# Side-chain changes in a minibinder against a Weissella phage tail protein

The target was a putative phage tail protein from Weissella. Its site combined β-strands with neighbouring loops, and the starting 66-residue minibinder met it largely through its own fourth strand and loops. All structures and statements about binding here came from computation, not experiment.

Target sequence: MAFTFNAEDIAMGAKGLGYAGKYNVMISDIRDAKQTKNGWDMRTIQFEVQDGSEKGATIMHNFMDDSQTTSGRPFRYREINAMLAATGGNFVGVTIDISNDEFMNKLKQAKFAVEVNEFEKSVDNDGKLHFNPRISGFGKVMPASEPDLNSPRPSANNAQANDPFTGAQPVSDKEMNDIFGPNNASDPFA

Starting binder: SDPNYRDLAVFDEVGEFRGVVPVRRADSGALPTLDRLREDFPDVDWVTVIFLEDGRADRLRFDLDN

Computed backbone of the complex, before any changes:
């Protein structure tokens, strides 16, 4: 008897995160340097949850160096600074260059906490919805990961998947500032 | 405003506002196509599309590089 291949039954593959919350993570992979169409250096970094019920789950995040942008106010490079601060390393006076493999490889296996405040809805090339963890902050390692069991990952098989507001939530003042406040310099944890 | 359309705010990879895409309200939903987004935002690798209605917000990411 043969079996049918099922991507959800991969024993050795990456585990998806089941809940929003705060997680102790380790940098488990750093993808190749790339440049966006706007010329910003970019790195996709994979984080792996280290403890608790979500141990082994992976979270991806795109870091961009927009520090030299001339179109508006640079903001996204501050996520790089937040991650570096969370490692506990001393980066005072260090020039940060995320396109530099020697620098980035030193960050592999660094441990810290991340906050996942929601799952970001995305549409793939086939028009299907995906729900990916969205990191809202970086912090120092906690005694234990803190999954928010009231904030489960939404199902992609929702019968109203063609409605962009399936699962929409009331908007807090903090979320409005995160969405529409580019001059808000607040640390995601502050 | 046209009650048969809703405006979706479009933000680039770094969260900068790039424009509005009107989409038709329909029983089957109102998502812009990737082809339309690629045409409207040819210099952007991905966008976050944000919709606000009745004090509710949601966002939807479209990857435009192919």
């Amino acid at each position: 008897m043969a079996f049918t291949f099922n991507a959800e039954d991969i024993a050795m593959g990456a585990k998806g995160l089941g809940y929003a919350g705060k997680y102790n993570v380790m940098i488990s992979d750093i993808r190749d340097a790339k440049q966006t169409k706007n010329g910003w250096d970019m790195r996709t970094i994979q984080f792996e949850v280290q403890d608790g019920s979500e141990k082994g789950a992976t979270i991806m995040h795109n870091f961009m160096d927009d520090s030299q942008t001339t179109s508006g106010r640079p903001f996204r490079y501050r996520e790089i600074n937040a991650m570096l601060a969370a490692t506990g390393g001393n980066f005072v006076g260090v020039t940060i260059d995320i396109s530099n493999d020697e620098f980035m490889n030193k960050l592999k296996q660094a441990k810290f906490a991340v906050e996942v405040n929601e799952f970001e809805k995305s549409v793939d090339n086939d028009g299907k919805l995906h729900f990916n963890p969205r990191i809202s902050g970086f912090g120092k390692v906690m005694p234990a990961s803190e999954p928010d069991l009231n904030s489960p990952r939404p199902s992609a098989n929702n019968a109203q998947a063609n409605d962009p507001f399936t699962g929409a939530q009331p908007v807090s003042d903090k979320e409005m500032n995160d969405i529409f406040g580019p001059n808000n310099a607040s640390d995601p944890f502050a | 405003s046209d009650p048969n359309y809703r405006d979706l705010a479009v933000f680039d990879e770094v969260g900068e506002f790039r424009g509005v895409v009107p989409v038709r309200r329909a029983d089957s939903g109102a998502l812009p196509t990737l082809d339309r987004l690629r045409e409207d935002f040819p210099d952007v690798d991905w966008v976050t599309v944000i919709f606000l209605e009745d004090g509710r917000a949601d966002r939807l990411r479209f990857d435009l590089d192919n």

Each variant was made from and compared with the current lead, initially the starting binder. Changed residues always belong to the binder, and their contact partners to the target.

## F62→L and D65→S

F62 rested on target V123, and D65 formed a salt bridge with K34. Computed binding went up, and both changes were kept. L62 still met V123, while S65 only grazed K37. An aromatic ring seemed unnecessary at position 62, although neither change was tested alone.

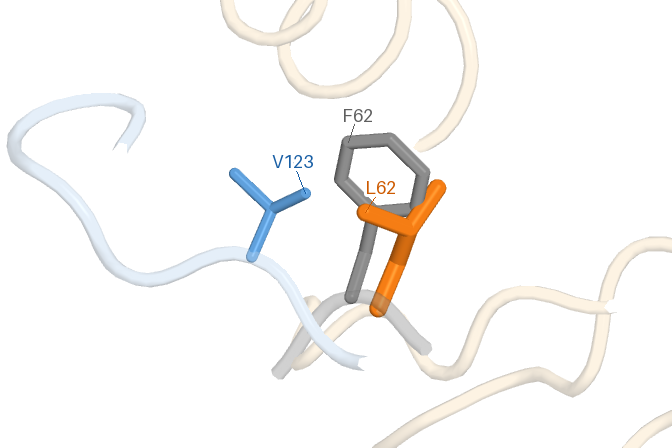
F62→L beside target V123, with the old side chain gray, the new one orange and target residues blue. These views use one predicted model apiece and draw its polar contacts as dashes; some don't hold up in repeat predictions, and the text doesn't count them.

## A30→L and L60→Q

Helix residue A30 touched target V123 and G127; strand residue L60 lay against K121, S122, V123, P164 and F165. The variant ranked worse. L30 added P164, but Q60 retained only K121, now with a hydrogen bond. A polar amide may have suited this largely nonpolar patch poorly, though L30 could also have contributed.

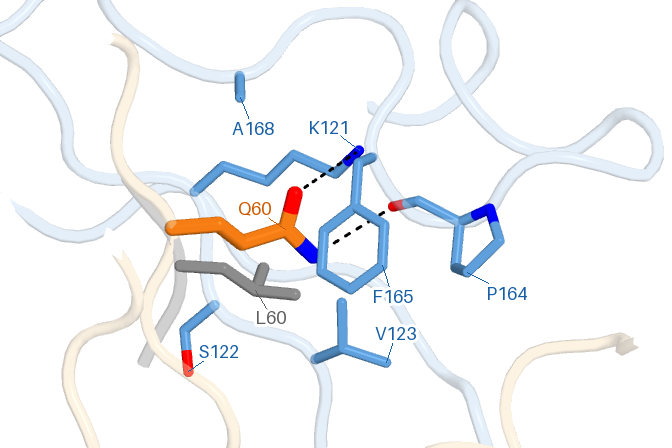
L60→Q among target K121, V123, P164 and F165.

## R59→Y

R59, in the fourth strand, formed a salt bridge with target E118. Predicted affinity was far lower, and the binder could not be placed reliably. Losing a positive charge beside an acidic partner was a plausible cause.

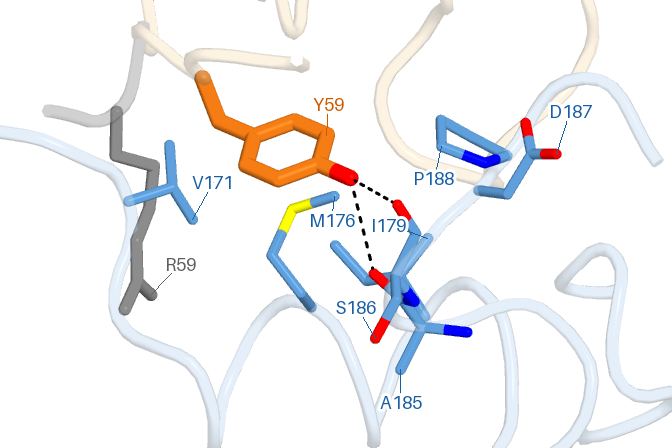
R59→Y with target V171, M176, I179 and P188.

## R6→Q and L64→M

First-strand R6 paired with the charge of target D163 and leaned on F165, while loop residue L64 brushed K37. Computed binding fell sharply, leaving no dependable pose. Glutamine could not preserve the salt bridge, but the two effects were not separated.

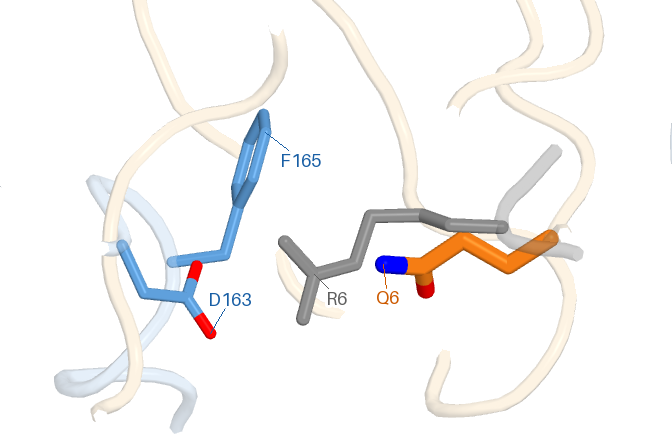
R6→Q near target D163 and F165, with the variant laid onto the earlier design's pose.

## P42→D

The loop backbone at P42 hydrogen-bonded to target K37. This variant ranked better and became the current lead. D42 scarcely reached K37, but binder F11 gained target F180 and binder D12 bonded to target N38. The benefit may have come indirectly, from a shift in seating.

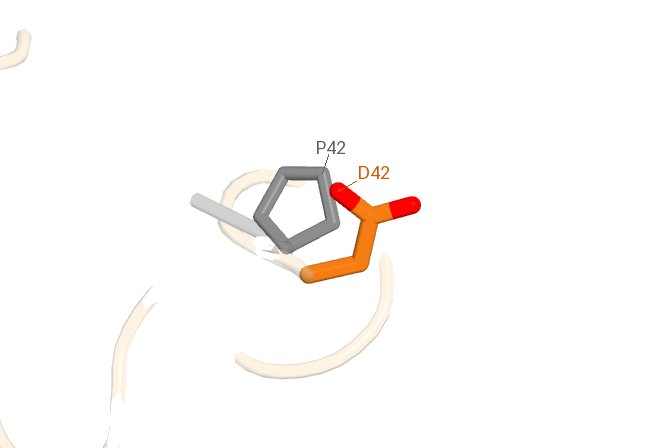
P42→D, with no target residue close enough to be drawn.

## R56→E

R56, in the fourth strand, made only glancing contact with target P170. The charge reversal gave far lower predicted affinity and an uncertain placement. That light contact did not explain the loss, though repulsion from acidic target residues was possible.

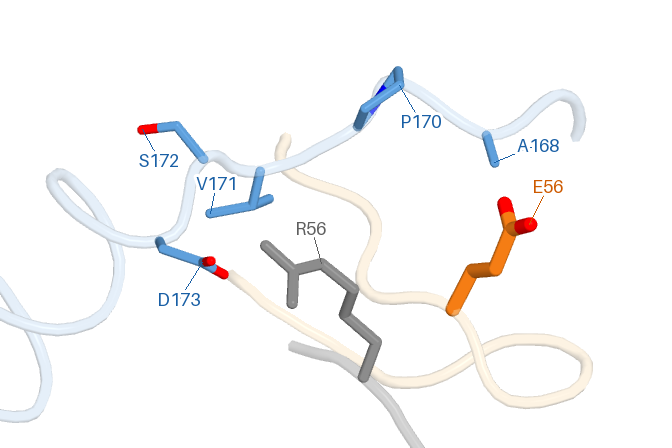
R56→E near target P170, V171 and D173.

## L34→F and R59→V

Helix residue L34 skimmed the target around N125. R59 by now formed salt bridges with E118, E120 and E175, plus a backbone hydrogen bond with Q169. The pair ranked far worse, without a trustworthy pose. Valine could not serve the acidic cluster, consistent with the tyrosine result, although F34 may have added to the loss.

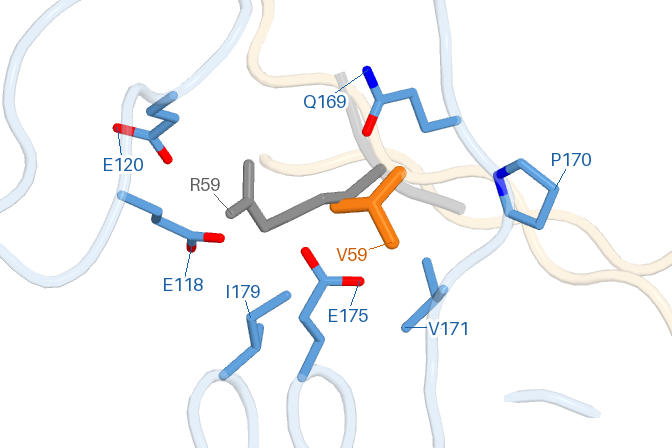
R59→V with target E118, E120, Q169 and E175.

## V44→A

Loop residue V44 hydrogen-bonded through its backbone to target K37. Computed binding was essentially unchanged, and the current lead stayed. A44 kept the bond, which probably depended little on the side chain.

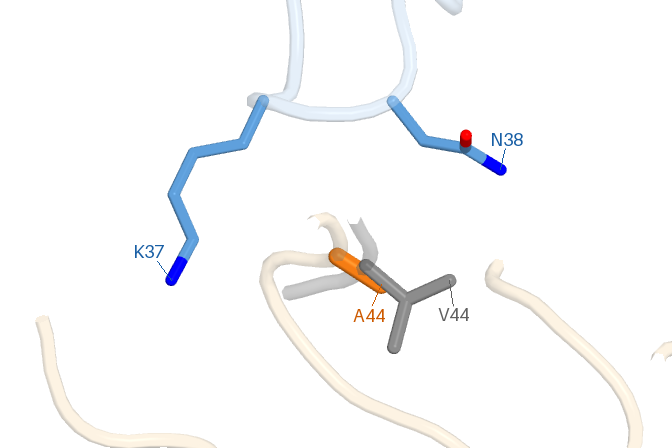
V44→A beside target K37 and N38.

## E13→N, A57→V, L60→I and N66→S

E13 lightly touched target T36, N38, W40 and M64, and N66 grazed N125. A57 paired backbones with V171, while L60 contacted K121 and P164. Predicted affinity dropped steeply, and no reliable complex emerged. Two new β-branched side chains might have crowded the fourth strand, but no single change could be blamed.

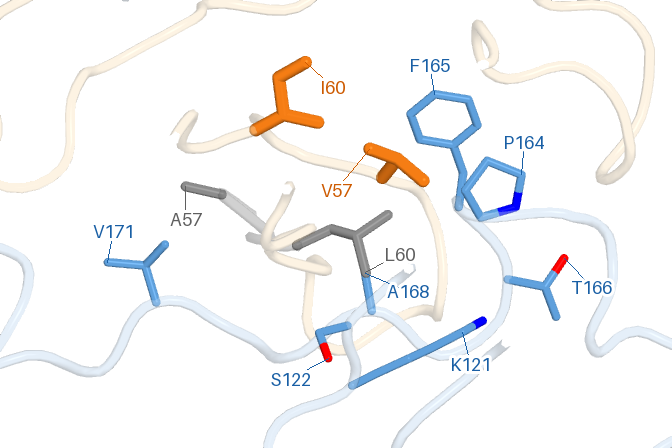
L60→I and A57→V near target K121, P164 and V171, with the variant laid onto the earlier design's pose.

## E13→P, V44→A, A57→F and S65→D

E13 lay loosely near target W40 and M64; the backbones of V44, A57 and S65 bonded to K37, V171 and N125, respectively. The combination ranked worse. P13 met M64, A44 kept its bond, and D65 lost its bond to N125. F57 reached E175 and I179, but its backbone partner became Q169, suggesting that added bulk disturbed the strand pairing, among other possible causes.

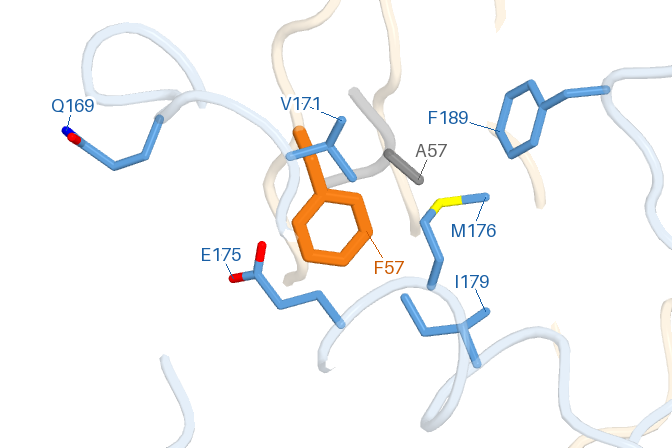
A57→F with target Q169, V171, E175 and I179.

## R6→Y, L8→I, E16→I and D45→N

R6 and L8 both rested on target F165, E16 hydrogen-bonded to T69, and D45 formed a salt bridge with K34. Computed binding went down greatly, and the binding mode was unresolved. Three charges and the packing around F165 were altered together, obscuring the cause.

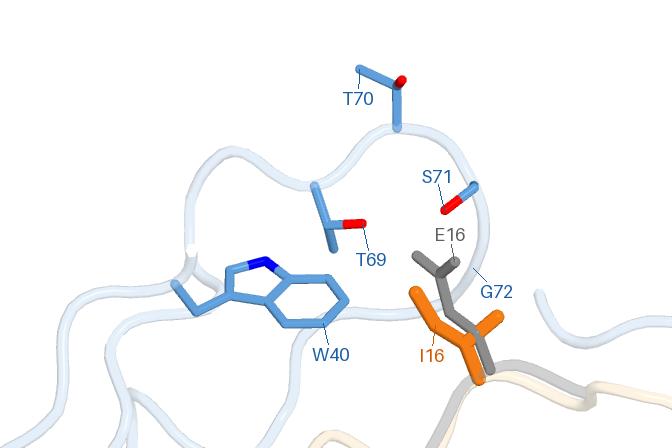
E16→I near target W40, T69 and S71.

## F11→A

First-strand F11 lay against target F180 and P188. Alanine ranked far worse and yielded no credible placement. A methyl group presumably could not cover the hydrophobic surface that the ring had reached.

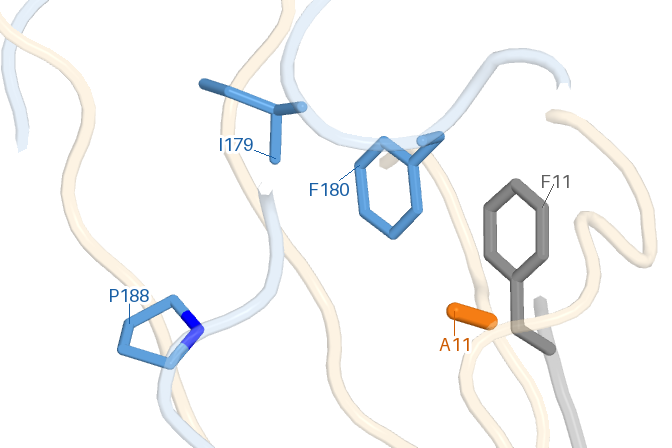
F11→A with target I179, F180 and P188.

## V23→I

V23, in the second strand, had no consistent contact with the target. Predicted affinity was far higher, and the change was carried forward. I23 likewise lacked a steady partner, while binder V20 gained target P188 and binder E13 bonded to target N38. These contacts did not account for so large a gain; better packing within the binder was one possibility.

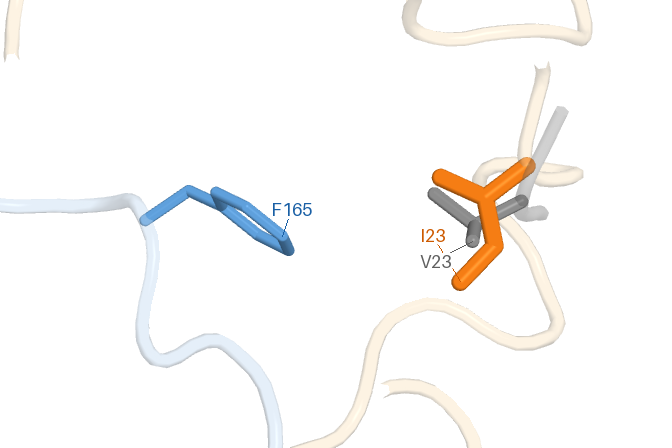
V23→I with target F165.

## A9→R, D42→P, D58→F and D63→Y

A9 touched target P188, D42 grazed K37, and D58 met A168 and Q169. D63 contacted D124 and N125 and paired backbones with V123. Computed binding rose, making this the current lead. R9 bonded to the P188 backbone and reached F189, and the restored P42 regained its K37 bond. F58 added P170, while Y63 lay on S122 and D124 with its backbone pairing intact. Broader packing and removal of a negative charge beside D124 may have helped, but the credit belonged to the group.

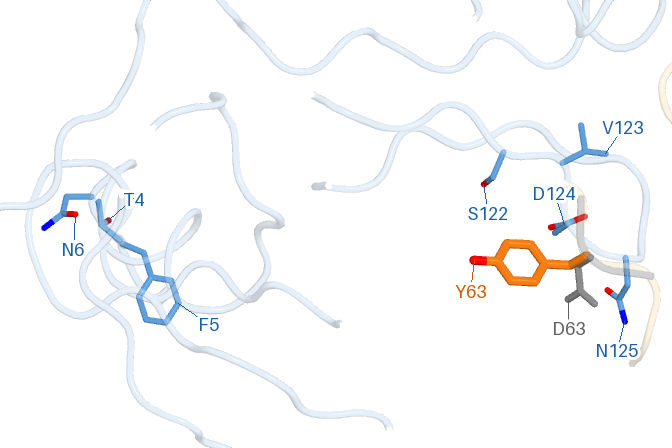
D63→Y beside target S122, V123, D124 and N125.

## V49→A

Third-strand V49 only just reached target F165. The variant ranked about level and was not adopted. A49 had no persistent target contact, suggesting that the marginal one had mattered little.

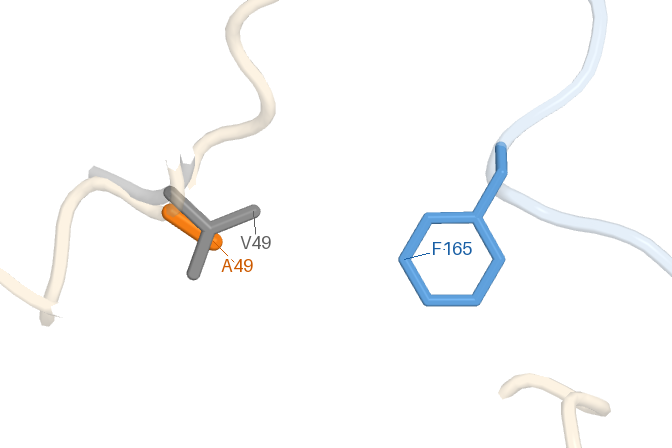
V49→A near target F165.

## R18→H and F51→M

R18 brushed target N38, and third-strand F51 sat against F165 and A168. Predicted affinity was lower. H18 had no steady partner, and M51 kept only F165. Flexible methionine may have covered this loop less well than a ring, though H18 could not be excluded as the cause.

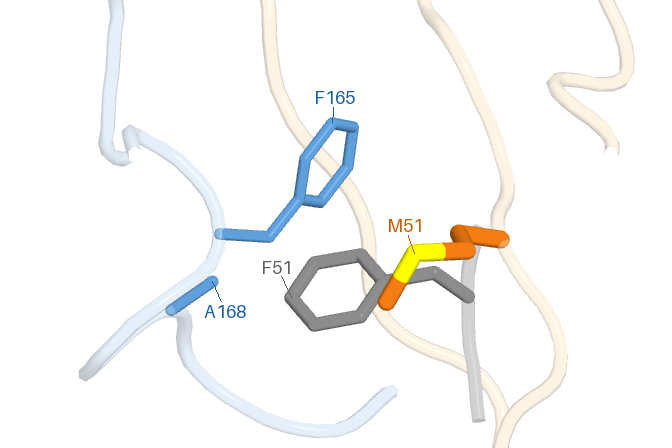
F51→M beside target F165 and A168.

## S28→I

Loop residue S28 nestled against target F165. Computed binding went down sharply. I28 merely skimmed P164, and binder R6 and L8 lost target F165, which met binder R25 and E53 instead. The larger side chain apparently displaced that ring from its seat.

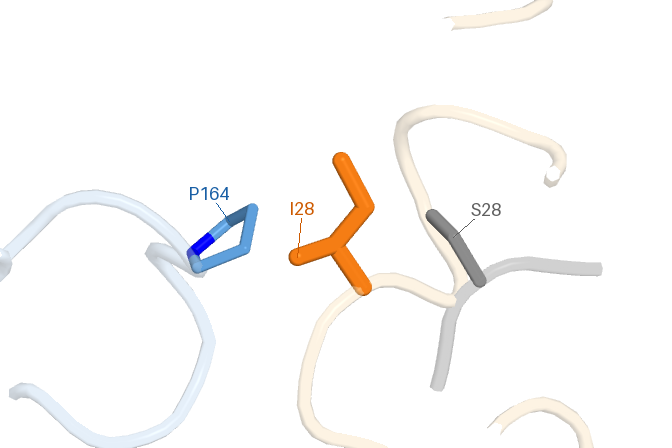
S28→I near target P164, with the old binder laid onto the new pose.

## F58→I and R59→Y

F58 covered target A168, Q169 and P170, and R59 formed salt bridges with E120 and E175. This variant ranked worse. I58 lost Q169, while Y59 kept the backbone pairing and hydrogen-bonded to E118 but made no salt bridge. Lost charge was again a likely contributor.

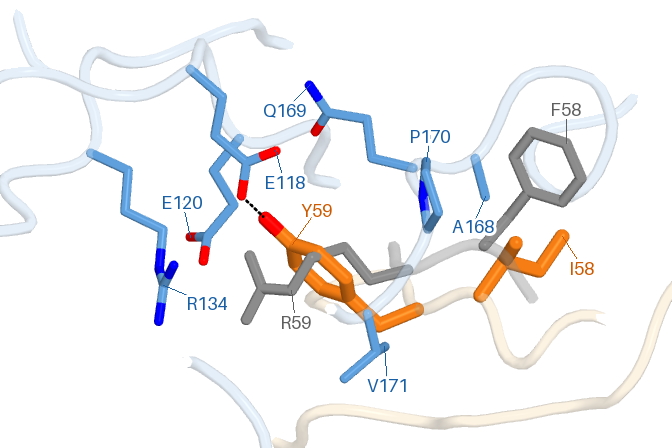
R59→Y and F58→I with target E118, E120, Q169 and P170.

## The final design and what the target favors

The best design carried A9→R, V23→I, D58→F, F62→L, D63→Y and D65→S. It ranked far better than the start, with a confidently predicted interface.

Final binder: SDPNYRDLRVFDEVGEFRGVVPIRRADSGALPTLDRLREDFPDVDWVTVIFLEDGRAFRLRLYLSN

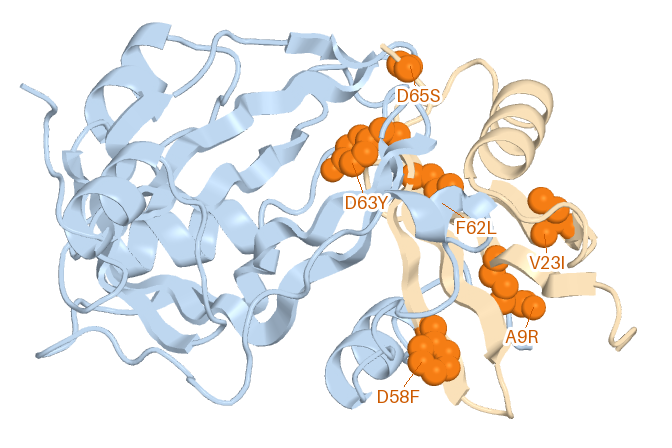
The whole final complex, with the target pale blue, the binder pale orange and side chains that differ from the start as orange spheres.

The predictions favored a fourth strand that paired backbones with two target segments, through binder positions 57 and 59 to V171 and Q169, and positions 61 and 63 to K121 and V123. Along it, they favored arginine at 59 facing the target's glutamates. Combined changes gave weaker support for alanine at 57, leucines at 60 and 62, and aromatic rings at 58 and 63.

Elsewhere, they favored a large hydrophobic side chain at binder position 11 against target F180 and P188, isoleucine at 23, and a seat for target F165 formed by binder R6, L8, S28, F51 and L60. By these predictions, the changes to avoid were removing the charge at 59, reversing it at 56, truncating 11, enlarging 28 and, less certainly, making 60 polar.